Designing a Minibinder for a Novosphingobium Winged Helix DNA-Binding Protein

Target sequence: MGISGLFGEPAWDILLDVYIAQKSRREIQVSSVCIEAGVPSTTILRWLARLEQEGLIYRASDNVDGRRRYVRLTEAGNALMDRVLDALNVCE

Starting binder: SLSRRQREELRKHLRFAFLLTLFEMVIDRSYREAREAIEHAAEEGREDERMRRAMRRIREEGLSPREAYRLIRKVFKKWFKEFLERIRSQ

Folding the sequences together gives this model.
């Protein structure tokens, strides 16, 4: 399975939402990603697993409530999002 | 300051930029993955006449994945520049 499997619609939306949350110093819970995506939660959970398999995100337990999981970008995920936004600037 | 419609358009453009970034990453890695990227670009831009013309040219002239990437990126750059000019003059 290669990176080309990430061309699907939800992958971008998930990565963008997590990126924005991290830039705003907010935690974003798995449940929040599912609700904001506007598609069935099972679909979003599958994409989260796929993005984690590709090394772009990871899921971690909430230190305060260990049953809550949140989503963060890995170093590679942050680099990818930076590169996407830089590509838009290069269009000038 | 962007309207709801403008924010939706911006997200569509950002989605295409994401696709192009992934496309660039696979060009030298796998011919199969590069061909898949072209197909995804065609589908994502299928309602845009310029993109449809680019896809026909890619097919008819037998462009390599790298040549296809350059053409698709060129179409996207003009598309995005025009969008930015519209929101500034809006």
């Amino acid at each position: 399975m290669g990176i080309s499997g990430l061309f699907g619609e939800p992958a971008w939306d998930i990565l963008l939402d997590v990126y924005i949350a991290q830039k705003s110093r907010r935690e974003i819970q798995v449940s929040s990603v599912c609700i904001e995506a506007g598609v069935p939660s099972t679909t979003i959970l599958r994409w989260l697993a796929r993005l984690e398999q590709e090394g772009l995100i990871y899921r971690a337990s909430d230190n305060v409530d260990g049953r809550r999981r949140y989503v963060r970008l890995t170093e590679a995920g942050n680099a990818l999002m930076d590169r996407v936004l830089d590509a838009l600037n290069v269009c000038e | 300051s962007l309207s709801r419609r403008q924010r939706e358009e911006l997200r569509k453009h950002l989605r295409f930029a994401f696709l192009l970034t992934l496309f660039e990453m696979v060009i030298d890695r796998s011919y199969r993955e590069a061909r898949e990227a072209i197909e995804h670009a065609a589908e994502e831009g299928r309602e845009d006449e310029r993109m449809r013309r680019a896809m026909r040219r890619i097919r008819e002239e037998g462009l390599s994945p790298r040549e296809a990437y350059r053409l698709i990126r060129k179409v996207f750059k003009k598309w995005f520049k025009e969008f930015l000019e519209r929101i500034r003059s809006q």

All structures and binding effects described here are computed, not measured.

1. Problem: What happens when the starting binder takes R15G, R29K, E33R and E36F? Solution: The mutant is expected to be a weaker binder and has no reliable modelled placement. In the parent sequence, Arg15 rests on target Trp12, while Glu33 and Glu36 hydrogen-bond to target Ser4. Losing these contacts may matter, but no single edit can be blamed.

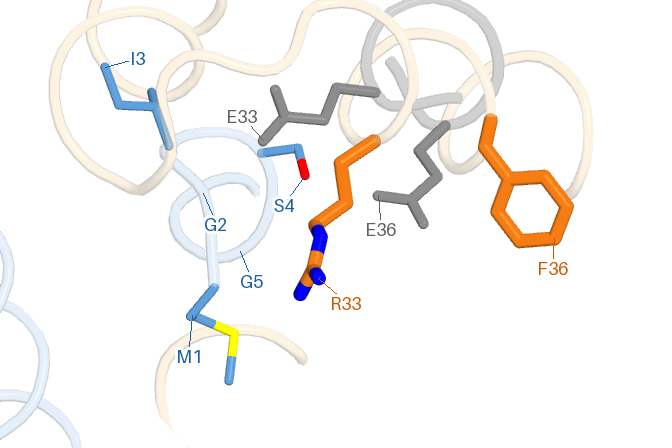
E33R and E36F overlaid on the parent's pose near target Ile3 and Ser4, with old side chains gray, new ones orange and target residues blue. These views use one predicted model apiece and draw its polar contacts as dashes; the discussion ignores those that don't recur across predictions.

2. Problem: How do T21Y and E33S fare? Solution: They are predicted to be damaging, and the binding mode becomes uncertain. Tyrosine may crowd target Arg83 and Val84, where Thr21 sits, and serine may be too short for Glu33's hydrogen bonds to target Ile3 and Ser4.

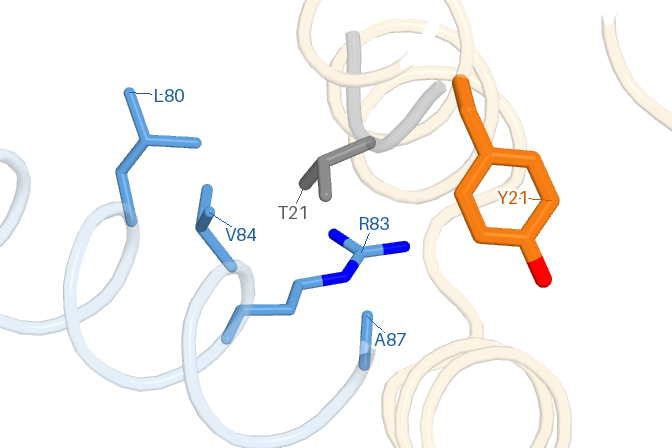
T21Y overlaid on the parent's pose beside target Arg83 and Val84.

3. Problem: What follows from R15Y, D28E, F80H and K81R? Solution: This mutant is a better predicted binder and becomes the parent sequence. Tyr15 keeps arginine's contact with target Trp12, adds packing on Gly8 and Glu9, and hydrogen-bonds to the Gly8 backbone. His80 gives up phenylalanine's contact with target Cys91 but stays on Leu88 and bonds to its backbone. Binder positions 28 and 81 make no lasting contact, so the new hydrogen bonds plausibly help, although binder Glu44 now lies near the like-charged target Glu9.

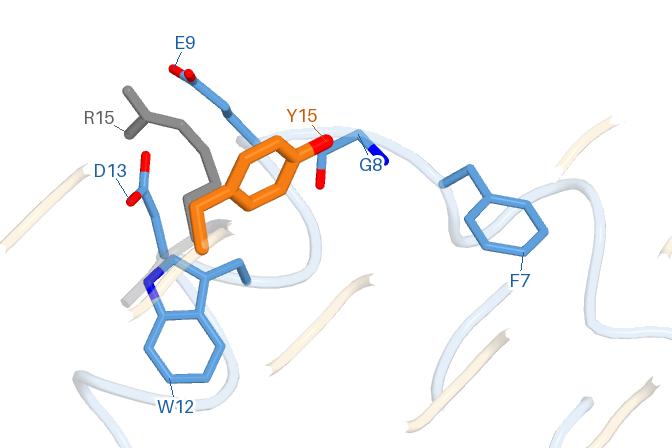
R15Y with target Gly8, Glu9 and Trp12.

4. Problem: What does the reversal H80F do? Solution: The mutant is predicted to bind much more weakly, with no dependable pose. Phenylalanine cannot make histidine's hydrogen bond to the target Leu88 backbone, which suggests that this bond matters here, even though the starting binder docks with Phe80.

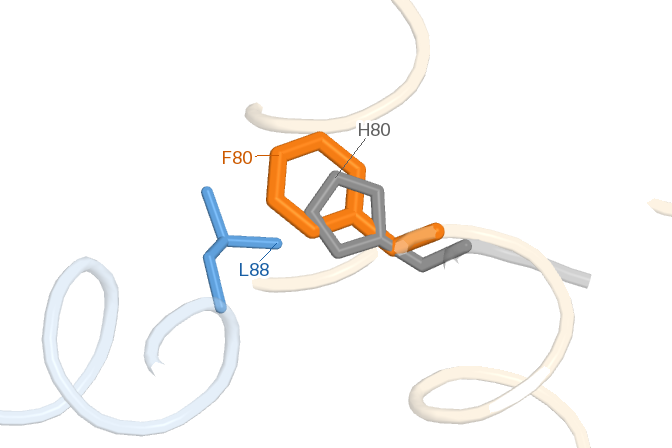
H80F beside target Leu88.

5. Problem: How does a mutant with L22Y and R29K compare? Solution: It is a far poorer predicted binder, and its placement is unresolved. Leu22 nestles among target Ile3, Leu6, Phe7 and Leu80, a nonpolar patch that may not accommodate a larger ring with a hydroxyl. Arg29 only grazes target Ile3, making its edit the less likely cause.

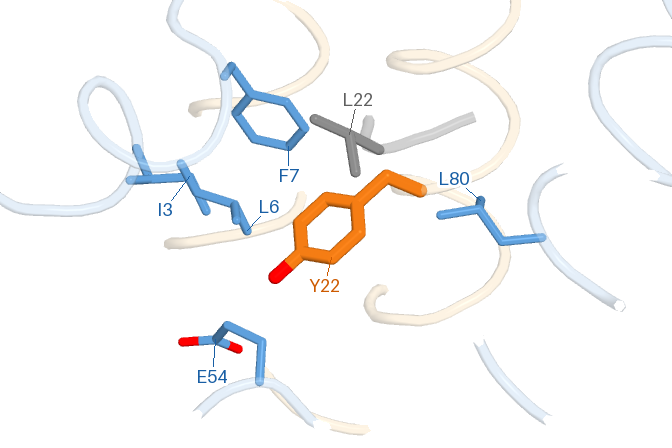
L22Y among target Ile3, Leu6, Phe7 and Leu80.

6. Problem: What is the effect of A37V? Solution: Weaker binding is predicted. Both side chains lie against target Phe7, so the contacts do not explain the decline; branched valine may fit the space, or the binder's second helix, less well.

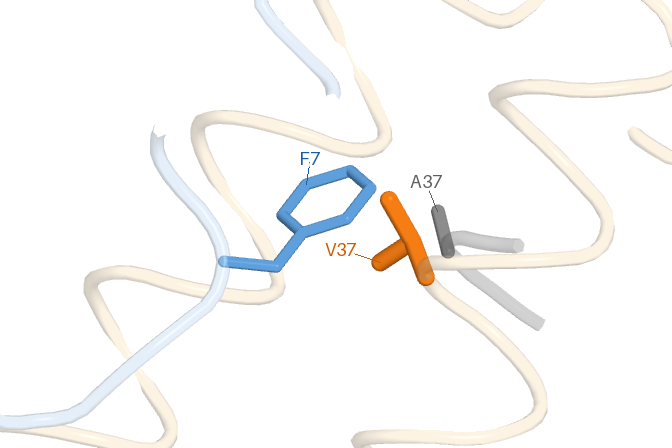
A37V against target Phe7.

7. Problem: How does L19D turn out? Solution: The edit is predicted to be severely damaging, leaving no trustworthy pose. Leu19 covers target Phe7, and putting a charge against that nonpolar ring probably costs both packing and favorable contact with water.

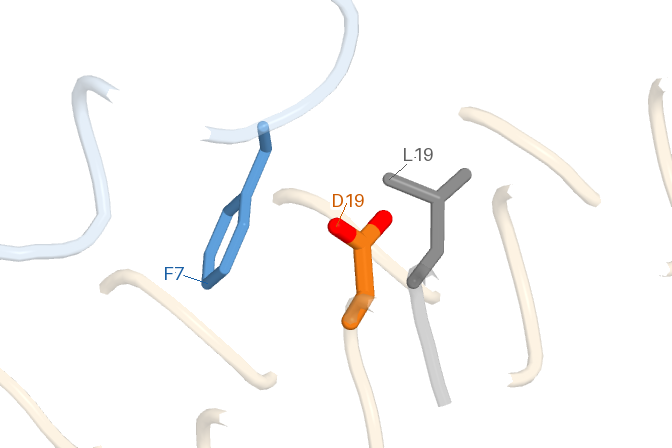
L19D next to target Phe7.

8. Problem: What do R35E and K78E bring? Solution: They are predicted to be advantageous and are carried forward. Neither position touches the target steadily, before or after. Elsewhere, binder Tyr15 gains a hydrogen bond to the target Glu9 backbone, and Glu33 gains one to target Ser4. The effect appears indirect, and its cause is unclear.

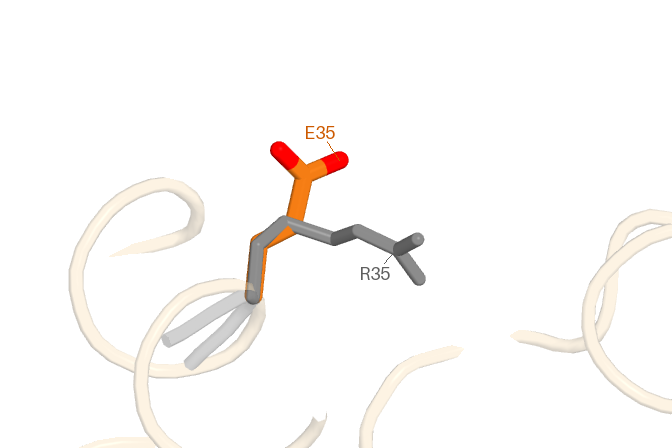
R35E, with no target residue near enough to draw.

9. Problem: What comes of H13Y with L14W? Solution: This mutant is expected to be a much weaker binder and finds no convincing pose. His13 merely brushes target Leu88, whereas Leu14 fits against both Trp12 and Leu88. Tryptophan may be too bulky there, though the edits are not tested separately.

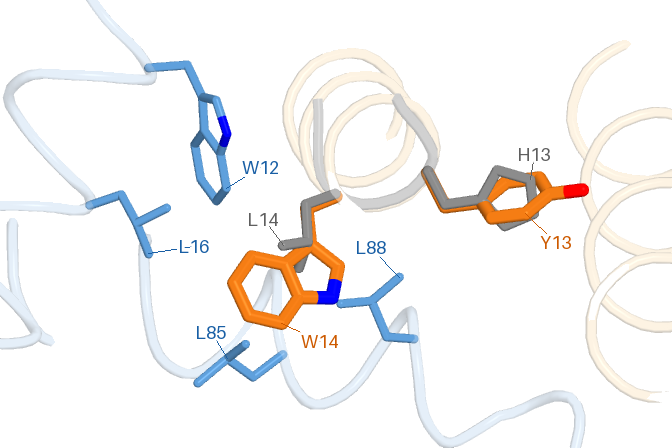
L14W and H13Y near target Trp12 and Leu88.

10. Problem: And L14A with I58V? Solution: The mutant is predicted to bind more tightly and becomes the parent sequence. Ala14 keeps leucine's contact with target Trp12 but loses Leu88, as does binder Phe76. Position 58, in the third helix, stays clear of the target. A smaller residue at 14 may ease the fit, but lost contacts alone do not explain a gain, and either edit could contribute.

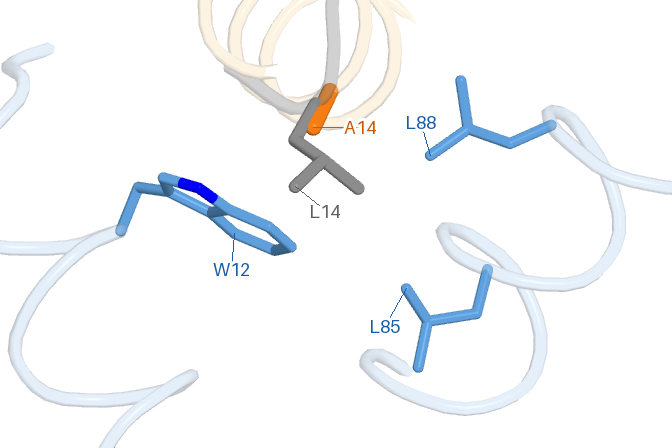
L14A near target Trp12 and Leu88.

11. Problem: How do A17W, L22F, E33Q and K77Y perform together? Solution: The mutant is far inferior by the score, with no settled placement. Large rings replace Ala17, against target Leu88, and Leu22, against target Ile3, Leu6 and Phe7, so crowding is plausible. The other edits change Glu33's hydrogen-bonding group and Lys77, which scarcely reaches target Cys91.

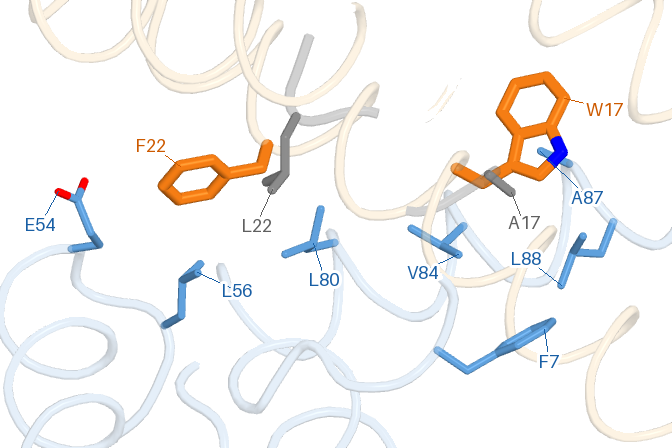
L22F and A17W with target Phe7, Leu80, Val84 and Leu88.

12. Problem: What does A41L do? Solution: It gives a better predicted binder and is kept. Neither residue at this second-helix position makes a persistent target contact. Leucine might improve packing within the binder, but the interface offers no explanation.

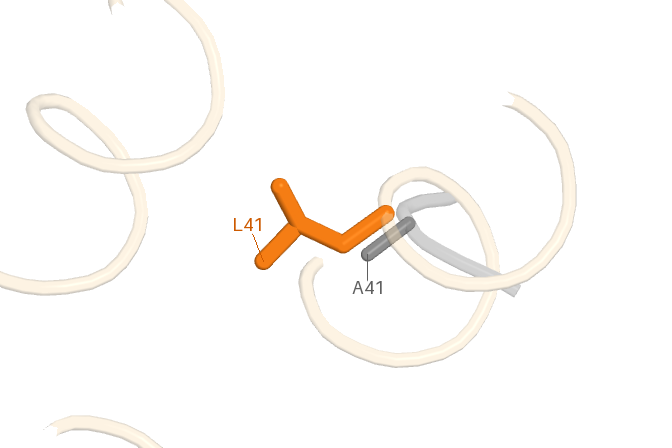
A41L, with no target residue within drawing range.

13. Problem: How does T21S compare with the parent sequence? Solution: The mutant is expected to be a weaker binder. Thr21 packs against target Arg83 and Val84, while serine only skims them and Leu80. Binder Glu33 also loses packing and a backbone hydrogen bond at target Ser4. Threonine's extra methyl group seems to fill a useful space.

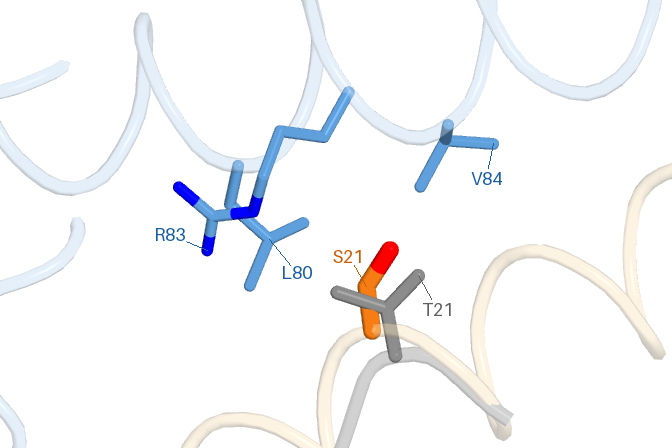
T21S beside target Leu80, Arg83 and Val84.

14. Problem: What results from R11Y? Solution: The edit is predicted to be tolerated, with little change, and is not kept. Arg11 forms salt bridges with target Glu9 and Asp13. Tyrosine instead lies against both and Trp12, and hydrogen-bonds to Asp13, apparently compensating for the lost charge pairing.

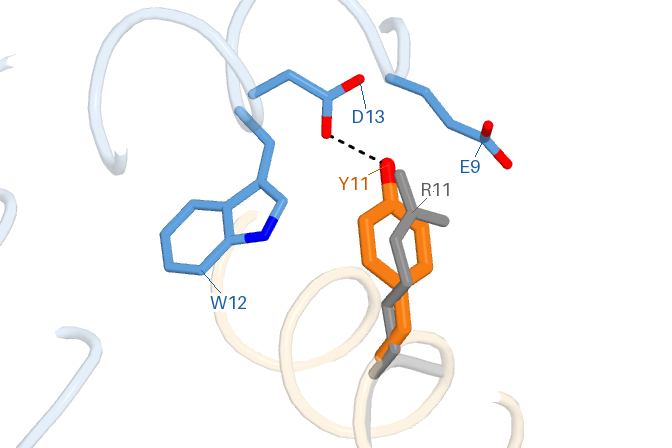
R11Y with target Glu9, Trp12 and Asp13.

15. Problem: What about Y15L? Solution: Much weaker binding is predicted. Leucine still touches target Glu9 and Trp12, but loses the packing on Gly8 and the hydrogen bonds to the Gly8 and Glu9 backbone. Nonpolar contact alone seems insufficient, even though binder Glu44 no longer sits near target Glu9.

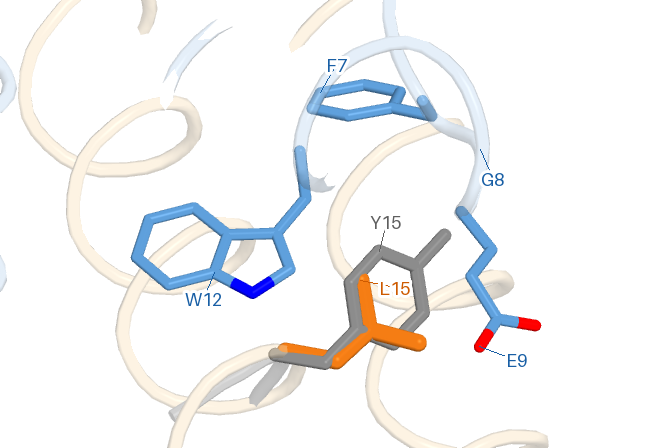
Y15L near target Gly8, Glu9 and Trp12.

16. Problem: How do Y15R and R32G fare? Solution: The mutant is a much poorer predicted binder. Arg15 bonds to the target Phe7 backbone but reproduces none of tyrosine's contacts. Binder Arg11 loses its salt bridge to target Glu9, and Phe18 loses target Ala11 and Leu80, although Val26 gains Phe7. This again points to Tyr15's value, but glycine at 32, while off the interface, could also loosen the second helix.

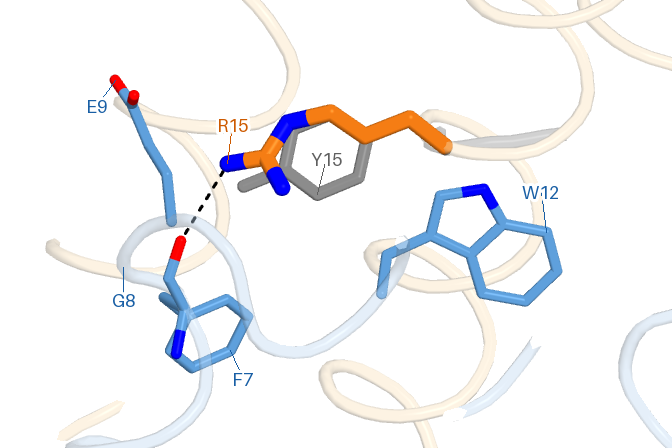
Y15R near target Phe7, Gly8, Glu9 and Trp12.

17. Problem: What is the effect of R29E with E33D? Solution: Predicted binding is about the same, and the parent sequence stays. Glu29 loses arginine's packing on target Ile3. Asp33 drops the backbone hydrogen bonds to target Ile3 and Ser4, yet still bonds to and packs on Ser4, which may be enough.

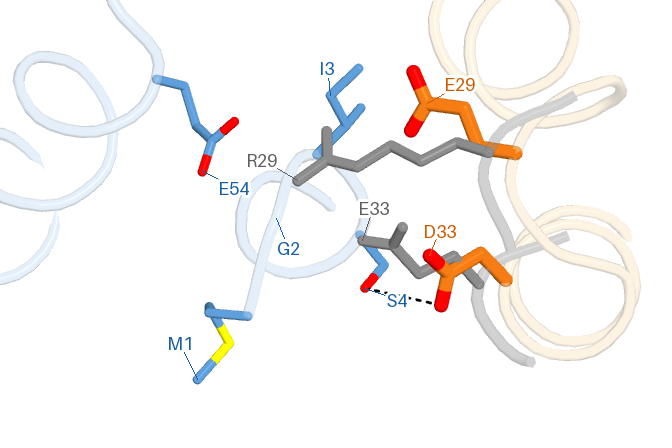
E33D and R29E near target Ile3 and Ser4.

18. Problem: What happens with A17R and F18L? Solution: The pair is predicted to be strongly damaging, and no clear pose emerges. Phe18 spans target Ala11, Trp12, Leu15, Leu80 and Val84, a pocket that leucine may underfill. Arg17 brings a long, charged side chain to where alanine meets target Leu88. Either edit could be responsible.

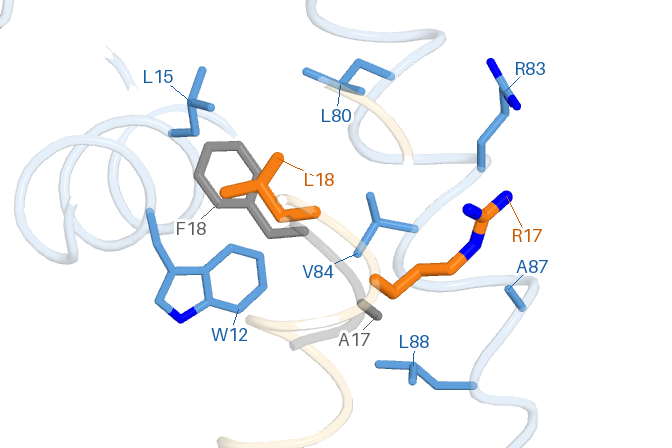
F18L and A17R with target Trp12, Leu15, Val84 and Leu88.

The best design overall is mutant 12, which carries L14A, R15Y, D28E, R35E, A41L, I58V, K78E, F80H and K81R. It has a confidently modelled interface and is predicted to bind much more tightly than the starting binder.

Final binder: SLSRRQREELRKHAYFAFLLTLFEMVIERSYREAEEAIEHLAEEGREDERMRRAMRRVREEGLSPREAYRLIRKVFKEWHREFLERIRSQ

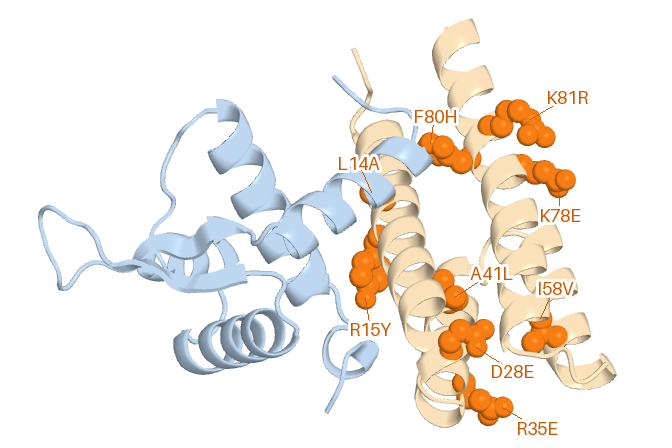
The final complex, with the target pale blue, the binder pale orange and side chains that differ from the start as orange spheres.

Against this target, the predictions favor a closely fitted nonpolar face on the binder's first helix: Phe18 in the pocket by target Trp12 and Val84, Leu19 and Leu22 on target Phe7, and Thr21 against target Arg83 and Val84. Alanine suits binder positions 14, 17 and 37, although only at 37 is it tested by a single edit.

Around this core, the predictions favor side chains that both pack and hydrogen-bond to the target backbone: Tyr15 at target Gly8 and Glu9, and His80 at target Leu88. Binder position 11 accepts arginine or tyrosine, position 33 appears to accept either acidic residue near target Ser4, and binder Glu24 pairs with target Arg83. The predictions disfavor a negative charge at 19, serine at 21, valine at 37 and loss of the hydrogen-bonding rings at 15 and 80. Large rings at 14, 17, 21 and 22 also look best avoided, though each is tried only alongside other edits.